# Shaping a nanobody against a Helicobacter NTF2 family protein

This site asks a binder to cover nonpolar and aromatic side chains while satisfying the charged and hydrogen-bonding groups beside them. It spans a helix, strands and loops of a nuclear transport factor 2 family protein from Helicobacter.

Target sequence: MTNISEYEAIIEVINTYLKGANSGKSELMKPAFANNAIMQGTNKDGSIVSGSIENLYKVIDESGEAKGAKSHIDVLYIGESIASVRVMIENWHGLHFTDLHQLFKSNGQWKIVAKAYHTH

Starting nanobody: DVQLVESGGGLVQAGGSLRLSCAASGFTISKANLYWGRQAPGKGREWVSFIFRLLGWTAYASSVKGRFTISRDNAKNTLYLQMNNLKPEDTALYYCAKASRGKGPDADSWGQGTQVTVSS

The predicted pose of the binder on its target:
């Protein structure tokens, strides 16, 4: 059963990710991700990033606060135990991304299990 | 004794191209977040382009996106800025800088700079 509270919980998970990204503090975003979460993305030059979400935490801890970053969250699908969310990010340290996040609900908690991104 | 030495500036006609170099010593550029900034006469300093040491992420100020390309040559320990389709507005003293950990495009040190002058 999908209802407003599940929608709000999913939005809160994504906001937790964004809080860590914008503050430059991976410890703030870790609760949004499953321990074994993965990340894959395409860089502006066409090269591919693939691996553990830990790679994101490392770059976030080196980035510092992202003043002026803007984001928009689109919930694309929400089901009983899975969800898909698109996040548009502008001006994160001058970078612009589109994220696709796959979420999974386990033990009453939504977590991001996979992040895919495109660098604009 | 970290040193950054810029070169490659000069006088170029509008629409032309120029490649700036930043030779680094005292540290390994592949282990640092690096950027180019510029300062036009009588104006404040602005960042131009940034390269993260991790994940191959590169960023550009909106005023130069699509025209400028940041890159590095780890074997030569040198950072580059390829500037295409130059405009009179690009006239400035160009600096490279090593970003402070956790600071993103904000730097605690700059090179001496190389002058770029674009004639109409």
């Amino acid at each position: 059963m999908t209802n407003i509270s599940e929608y709000e919980a999913i939005i809160e998970v994504i906001n937790t990710y964004l809080k860590g990204a914008n503050s430059g503090k991976s410890e703030l975003m870790k609760p949004a991700f499953a321990n074994n979460a993965i990340m894959q993305g395409t860089n502006k030059d066409g090269s591919i990033v693939s691996g553990s979400i830990e790679n994101l935490y490392k770059v976030i801890d080196e980035s510092g606060e992202a003043k002026g970053a803007k984001s928009h969250i689109d919930v694309l699908y929400i089901g009983e135990s899975i969800a898909s969310v698109r996040v548009m990010i502008e001006n994160w340290h001058g970078l612009h991304f589109t994220d696709l996040h796959q979420l999974f609900k386990s033990n009453g908690q939504w977590k991001i299990v996979a992040k895919a991104y495109h660098t604009h | 004794d970290v040193q950054l030495v810029e070169s490659g500036g000069g006088l170029v006609q509008a629409g032309g191209s120029l490649r700036l170099s930043c030779a680094a010593s005292g540290f390994t550029i592949s282990k640092a977040n690096l950027y180019w900034g510029r300062q036009a006469p009588g104006k404040g300093r602005e960042w131009v382009s940034f390269i993260f040491r991790l994940l191959g992420w590169t960023a550009y100020a909106s005023s130069v996106k699509g025209r400028f390309t940041i890159s590095r040559d780890n074997a030569k320990n040198t950072l580059y800025l390829q500037m295409n389709n130059l405009k009179p507005e690009d006239t400035a003293l160009y600096y490279c800088a090593k970003a402070s950990r956790g600071k993103g495009p904000d730097a605690d040190s700059w090179g001496q700079g190389t002058q770029v002058t674009v004639s109409s």

Numbering runs sequentially along each chain, without an antibody scheme, and CDR1 to CDR3 are the nanobody's binding loops. All structures and binding effects are computed rather than measured, so they may be mistaken. Each design makes its swaps in the running best, initially the starting nanobody, and is compared with it.

## CDR2 and its flanking loops

What happens with N33D, G56E and G104T? Binder N33 grazes target E62, G56 grazes target N43, and G104 shares a backbone hydrogen bond with target S63.

Result: Predicted binding is greatly reduced, and no reliable pose emerges. Added negative charge or lost glycine flexibility could be responsible, but the effects cannot be separated.

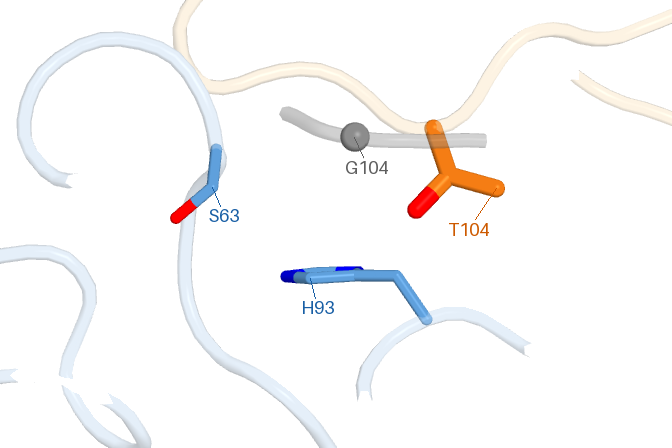
G104T overlaid on the earlier pose, with the old residue gray, the new one orange, and target S63 and H93 blue. The close-ups each come from a single predicted structure, whose polar contacts are dashed; the text counts only contacts that most of the models share.

What does L55I do? Binder L55 rests against target V49, N55 and V59, and its backbone hydrogen-bonds to target N43.

Result: Predicted affinity decreases sharply, leaving the nanobody's placement uncertain. Isoleucine is as large as leucine but branches nearer the backbone, so shape probably matters here as well as hydrophobicity.

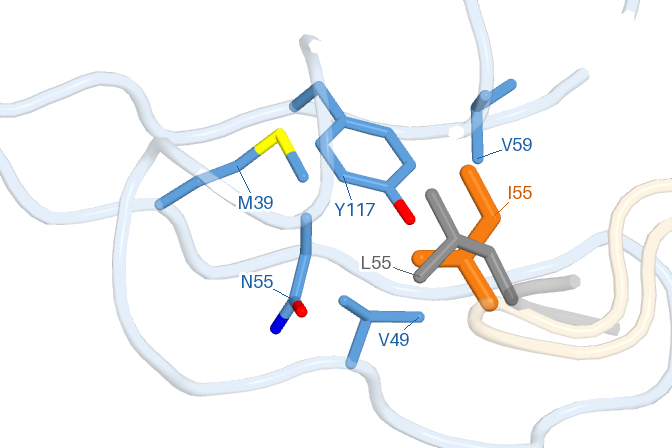
L55I beside target M39, V49, N55, V59 and Y117.

How do F52E and T58V fare together? Binder F52 lies against target V59, S63, W92, H93 and L95, while T58 only brushes target K44 and L95.

Result: The design scores far below the running best and has no dependable pose. Putting a charge in a largely nonpolar hollow is the likely cost, though T58V may contribute.

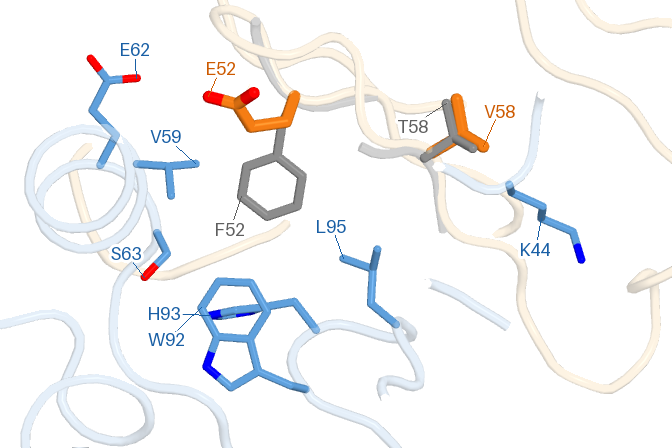
F52E and T58V overlaid on the earlier pose, with target K44, V59, W92, H93 and L95.

What follows from A59F? The methyl group of binder A59 meets target G94 and L95.

Result: This is expected to be a much weaker binder, with no settled position on the target. A phenyl ring may need more room than this spot offers.

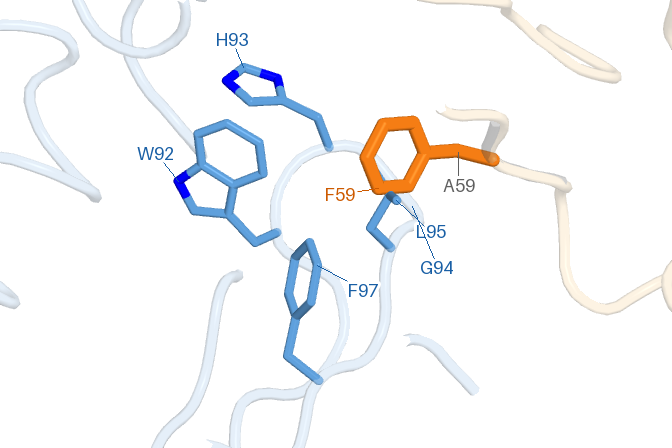
A59F overlaid on the earlier pose near target W92, G94 and L95.

How does L54W compare? Binder L54 leans on K58 and V59 of the target helix.

Result: Predicted affinity decreases steeply, and the complex cannot be modelled reliably. The rigid indole may fit the helix surface less well than leucine.

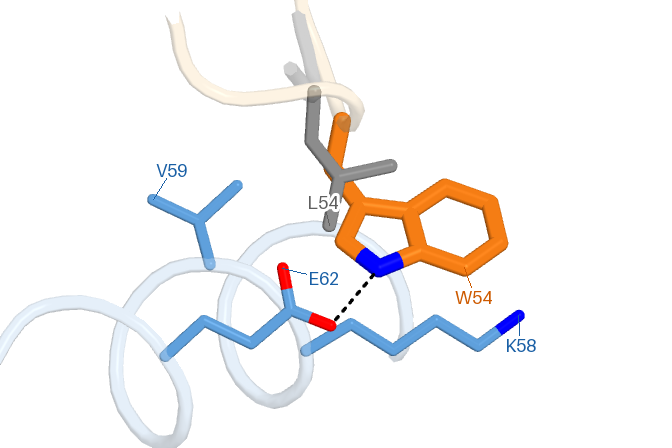
L54W with target K58, V59 and E62.

What about F52T, L54P and G56H? Binder F52 sits between the target's helix and its W92 to L95 segment, L54 touches that helix, and G56 skims target N43.

Result: Predicted binding is much reduced, with no clear pose. Losing the ring, constraining the backbone with proline and replacing glycine could each disturb CDR2.

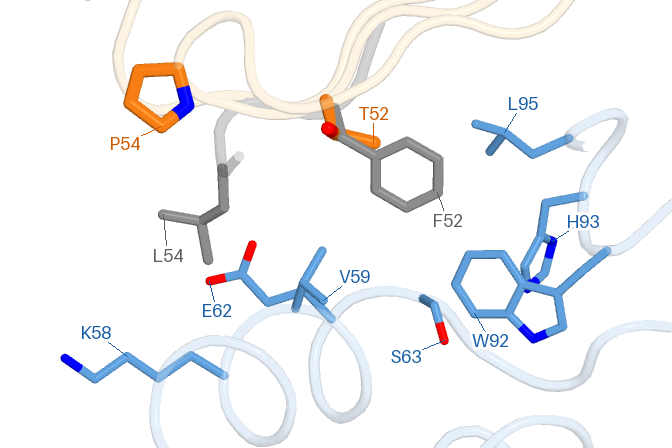
F52T and L54P overlaid on the earlier pose, with target K58, V59, W92 and L95.

What is the effect of L54G with R101F? Binder L54 covers target K58 and V59, while R101 in CDR3 just reaches target E62.

Result: The pair scores far below the running best, and its contacts are uncertain. Glycine removes a nonpolar side chain and may loosen CDR2, although neither swap is tested alone.

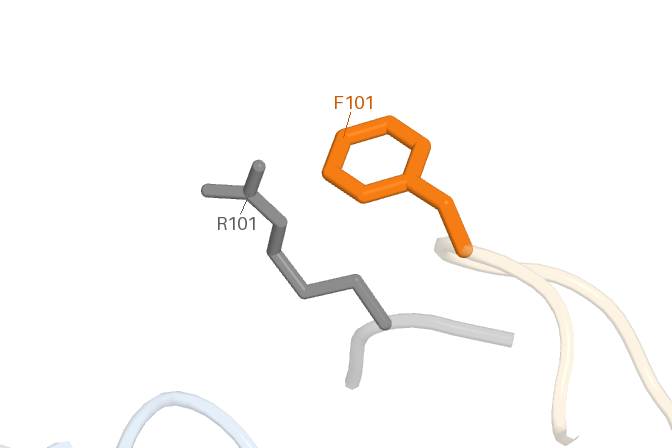
R101F overlaid on the earlier pose, with no target residue close enough to draw.

Where does P105G lead? Binder P105, in CDR3, rests on target H93.

Result: A far weaker binder is expected, and no trustworthy pose appears. Proline restricts the backbone whereas glycine frees it, so the loop may lose shape along with a contact.

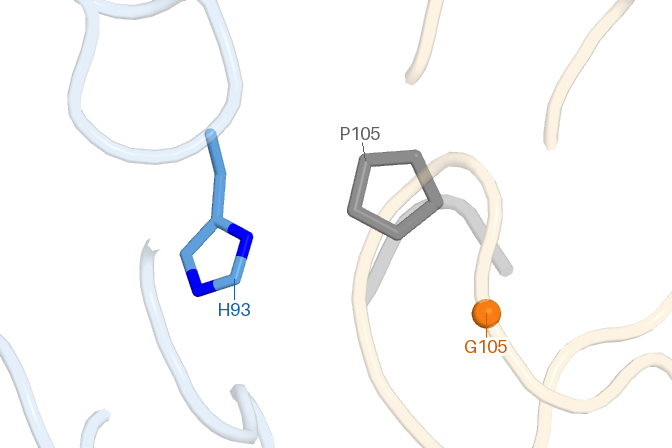
P105G overlaid on the earlier pose beside target H93.

## The aromatic residues and their surroundings

What does W57R change? Binder W57 nestles among target V59, W92, L95, F97 and Y117, with hydrogen bonds to target N43 and Y117.

Result: Predicted affinity decreases greatly, without a reliable pose. Arginine can donate hydrogen bonds, but its charge probably suits this nonpolar pocket poorly.

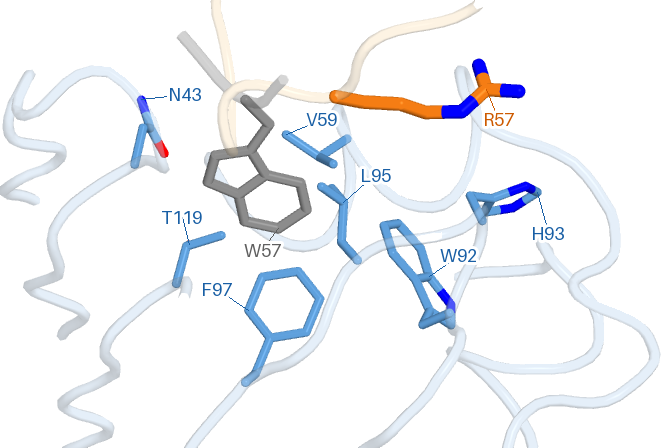
W57R among target N43, V59, W92, L95 and F97.

How does F52W fare? Binder F52 contacts target V59, S63, W92, H93 and L95.

Result: Predicted binding is improved, and this design becomes the running best. W52 keeps the contacts with target V59, W92, H93 and L95 and hydrogen-bonds to target S63. Indole combines an aromatic face with an NH donor, which likely suits a hollow edged by serine. Elsewhere, binder L55 gains target M39, while binder W47 leaves target G94 and binder G102 loses its backbone bond to target E62.

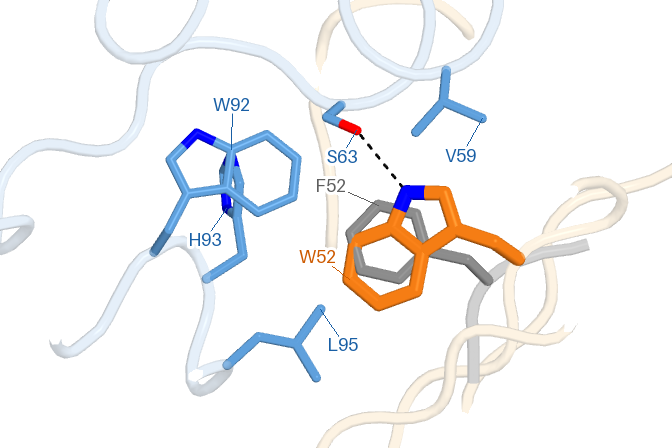
F52W with target V59, S63, W92, H93 and L95.

What comes of N33R, L55Q and P105T? Binder N33 now hydrogen-bonds to target E62, and P105 only grazes target H93. Binder L55 touches target M39, V49 and V59 and bonds through its backbone to target N43.

Result: The design scores far below the running best and cannot be placed with confidence. A polar glutamine in leucine's nonpolar niche is one possible cause among the three swaps.

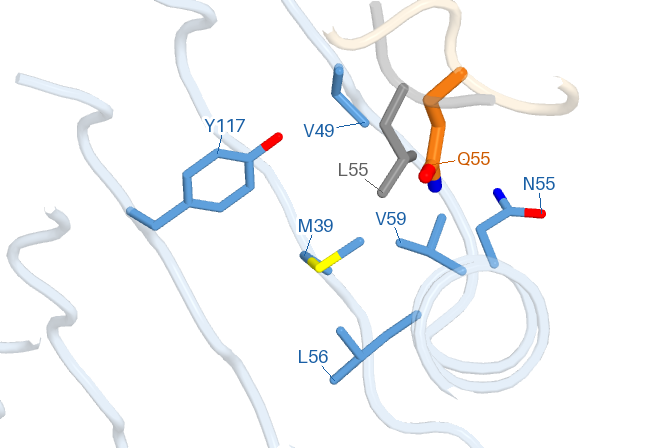
L55Q near target M39, V49, V59 and Y117.

What does R101L do? Binder R101 lies against target E62.

Result: Predicted affinity decreases. L101 still touches E62, and hydrogen bonds form from binder W57 to target N43 and binder G102 to target E62, but binder W52 loses target V59. These mixed changes do not clearly explain the result, though a positive charge may be useful near the acidic helix.

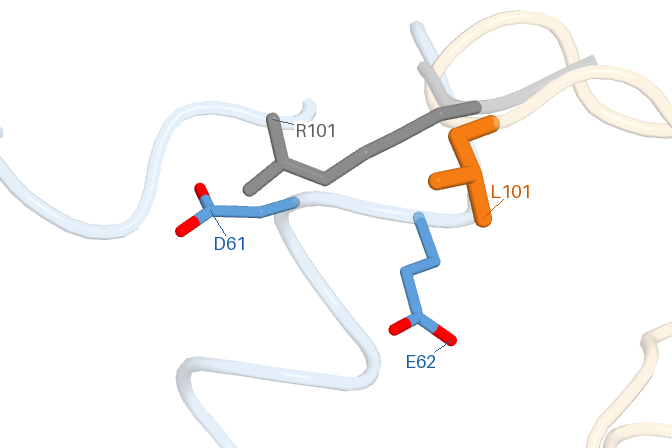
R101L beside target D61 and E62.

How do R53N, A59M and G102H compare? Binder R53 forms a salt bridge with target E62, A59 touches target L95, and G102 now shares a backbone hydrogen bond with target D61.

Result: Predicted binding is heavily reduced, and the pose is unresolved. The lost charge pair or crowding at either small residue could account for it.

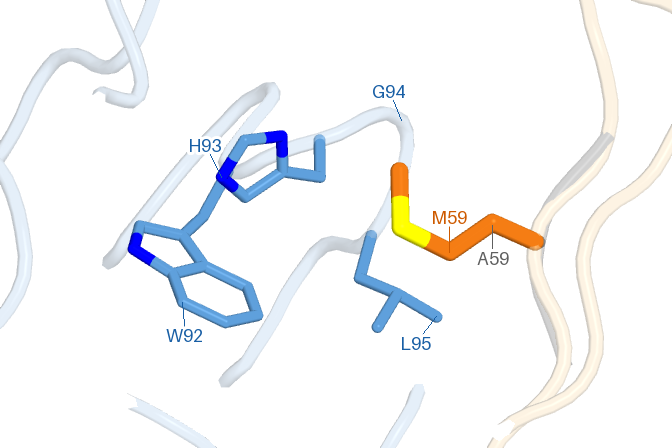
A59M overlaid on the earlier pose near target W92, H93, G94 and L95.

What happens with G56Y and W57G? Binder G56 skims target N43, while W57 fills its pocket and hydrogen-bonds to target Y117.

Result: This is expected to be a much weaker binder, with no dependable placement. Removing the indole probably empties the pocket, and a tyrosine next door may bring problems of its own.

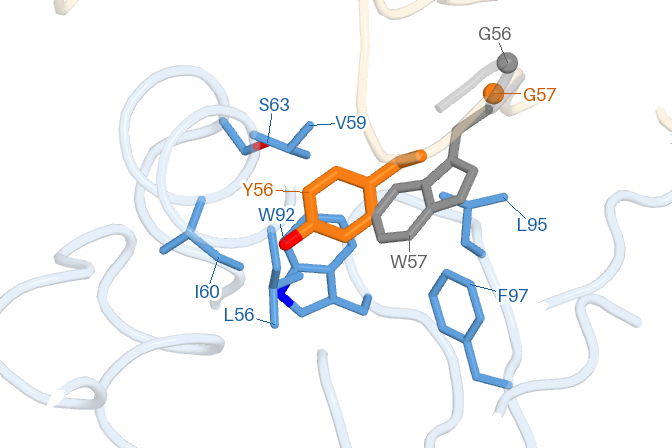
G56Y and W57G overlaid on the earlier pose, with target V59, W92, L95 and F97.

What about N33Y with W57V? Binder N33 hydrogen-bonds to target E62, and W57 contacts target V59, W92, L95, F97 and Y117.

Result: Predicted affinity decreases sharply, leaving no credible pose. Valine is nonpolar but lacks tryptophan's reach and hydrogen-bond donor, a plausible cost that cannot be separated from N33Y.

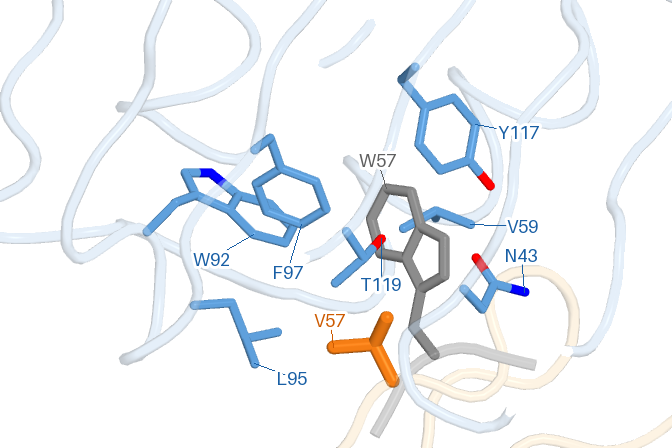
W57V among target V59, W92, L95, F97 and Y117.

## The helix edge and the periphery

What follows from S100K and G104L? Binder S100 lightly touches target E62, and G104 shares a backbone hydrogen bond with target S63.

Result: The design scores above the running best, so both swaps join F52W. L104 keeps the backbone bond and adds packing against S63, while K100 still only grazes E62. Binder W47 regains target G94 and binder G102 bonds to target E62 again, though binder W52 loses target W92. The added packing, the positive charge near an acidic patch, or both may help.

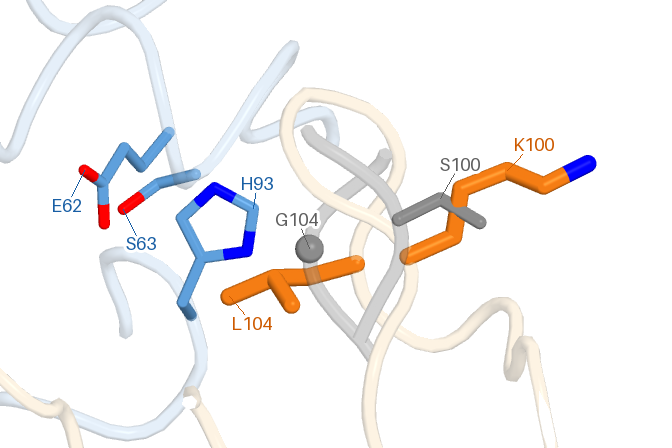
G104L and S100K with target E62, S63 and H93.

How do L55W and G102L fare? Binder L55 sits against target M39, V49 and V59 with a backbone bond to target N43, and G102 bonds to the backbone of target E62.

Result: Predicted binding is greatly reduced, and no firm pose emerges. Both swaps add bulk, which may crowd the niche or distort CDR3.

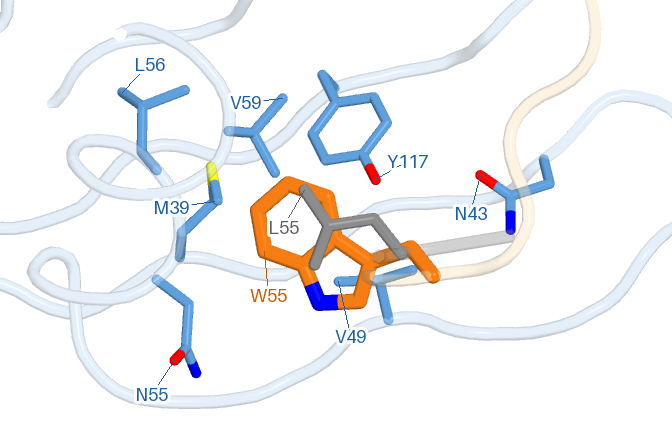
L55W near target M39, N43, V49 and V59.

What is the effect of R53L and L54I? Binder R53 lies along target E62 in a salt bridge, and L54 touches target K58 and V59.

Result: A far weaker binder is expected. L53 scarcely reaches E62, whereas I54 keeps both helix contacts and adds target N55, and binder W52 regains target W92. The lost salt bridge is the likeliest cause, although R53L is not tested alone.

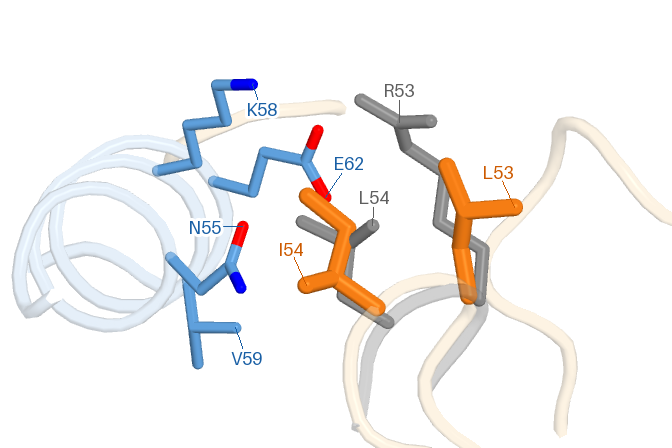
R53L and L54I with target N55, K58, V59 and E62.

What do I29V, T58K and D106E change? Binder I29 and D106 make no lasting target contact, and T58 brushes target K44 and L95.

Result: Predicted affinity increases, and all three swaps enter the running best. Binder V29 and E106 also make no lasting contact, binder K58 just reaches target L95, and binder W52 loses target V59. The contacts do not explain the gain.

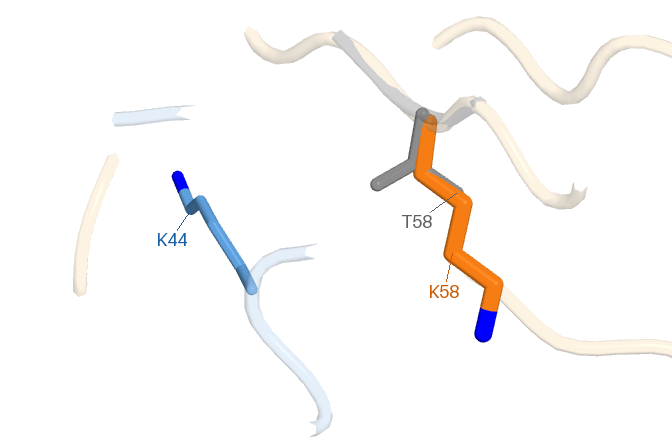
T58K beside target K44.

## The whole interface

The best design overall carries I29V, F52W, T58K, S100K, G104L and D106E. It is expected to be a much stronger binder than the start, and its interface is modelled with confidence.

Final sequence: DVQLVESGGGLVQAGGSLRLSCAASGFTVSKANLYWGRQAPGKGREWVSFIWRLLGWKAYASSVKGRFTISRDNAKNTLYLQMNNLKPEDTALYYCAKAKRGKLPEADSWGQGTQVTVSS

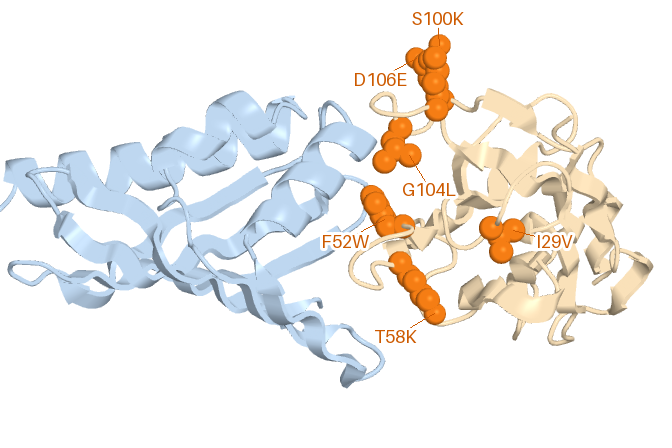
The final complex, with the target pale blue, the binder pale orange, and side chains that differ from the start as orange spheres.

The predictions favor an interface carried by CDR2. Binder W57 fills the aromatic pocket and hydrogen-bonds to target Y117, while tryptophan at 52 combines packing with a bond to target S63. Leucines suit binder positions 54 and 55, a small alanine suits 59, and arginine at 53 pairs with target E62.

Along the helix edge, the favored design hydrogen-bonds to target E62 and S63 through binder N33 and the backbones of G102 and L104. Arginine is preferred to leucine at 101, and K100 and L104 are supported only as a pair.

The predictions argue against placing charge at the binder's two aromatic anchors, shrinking them, adding bulk at 54, 55 or 59, using isoleucine at 55, or replacing P105 with glycine. They favor closely fitted nonpolar side chains at the centre, with positive charge and hydrogen bonds along the acidic rim.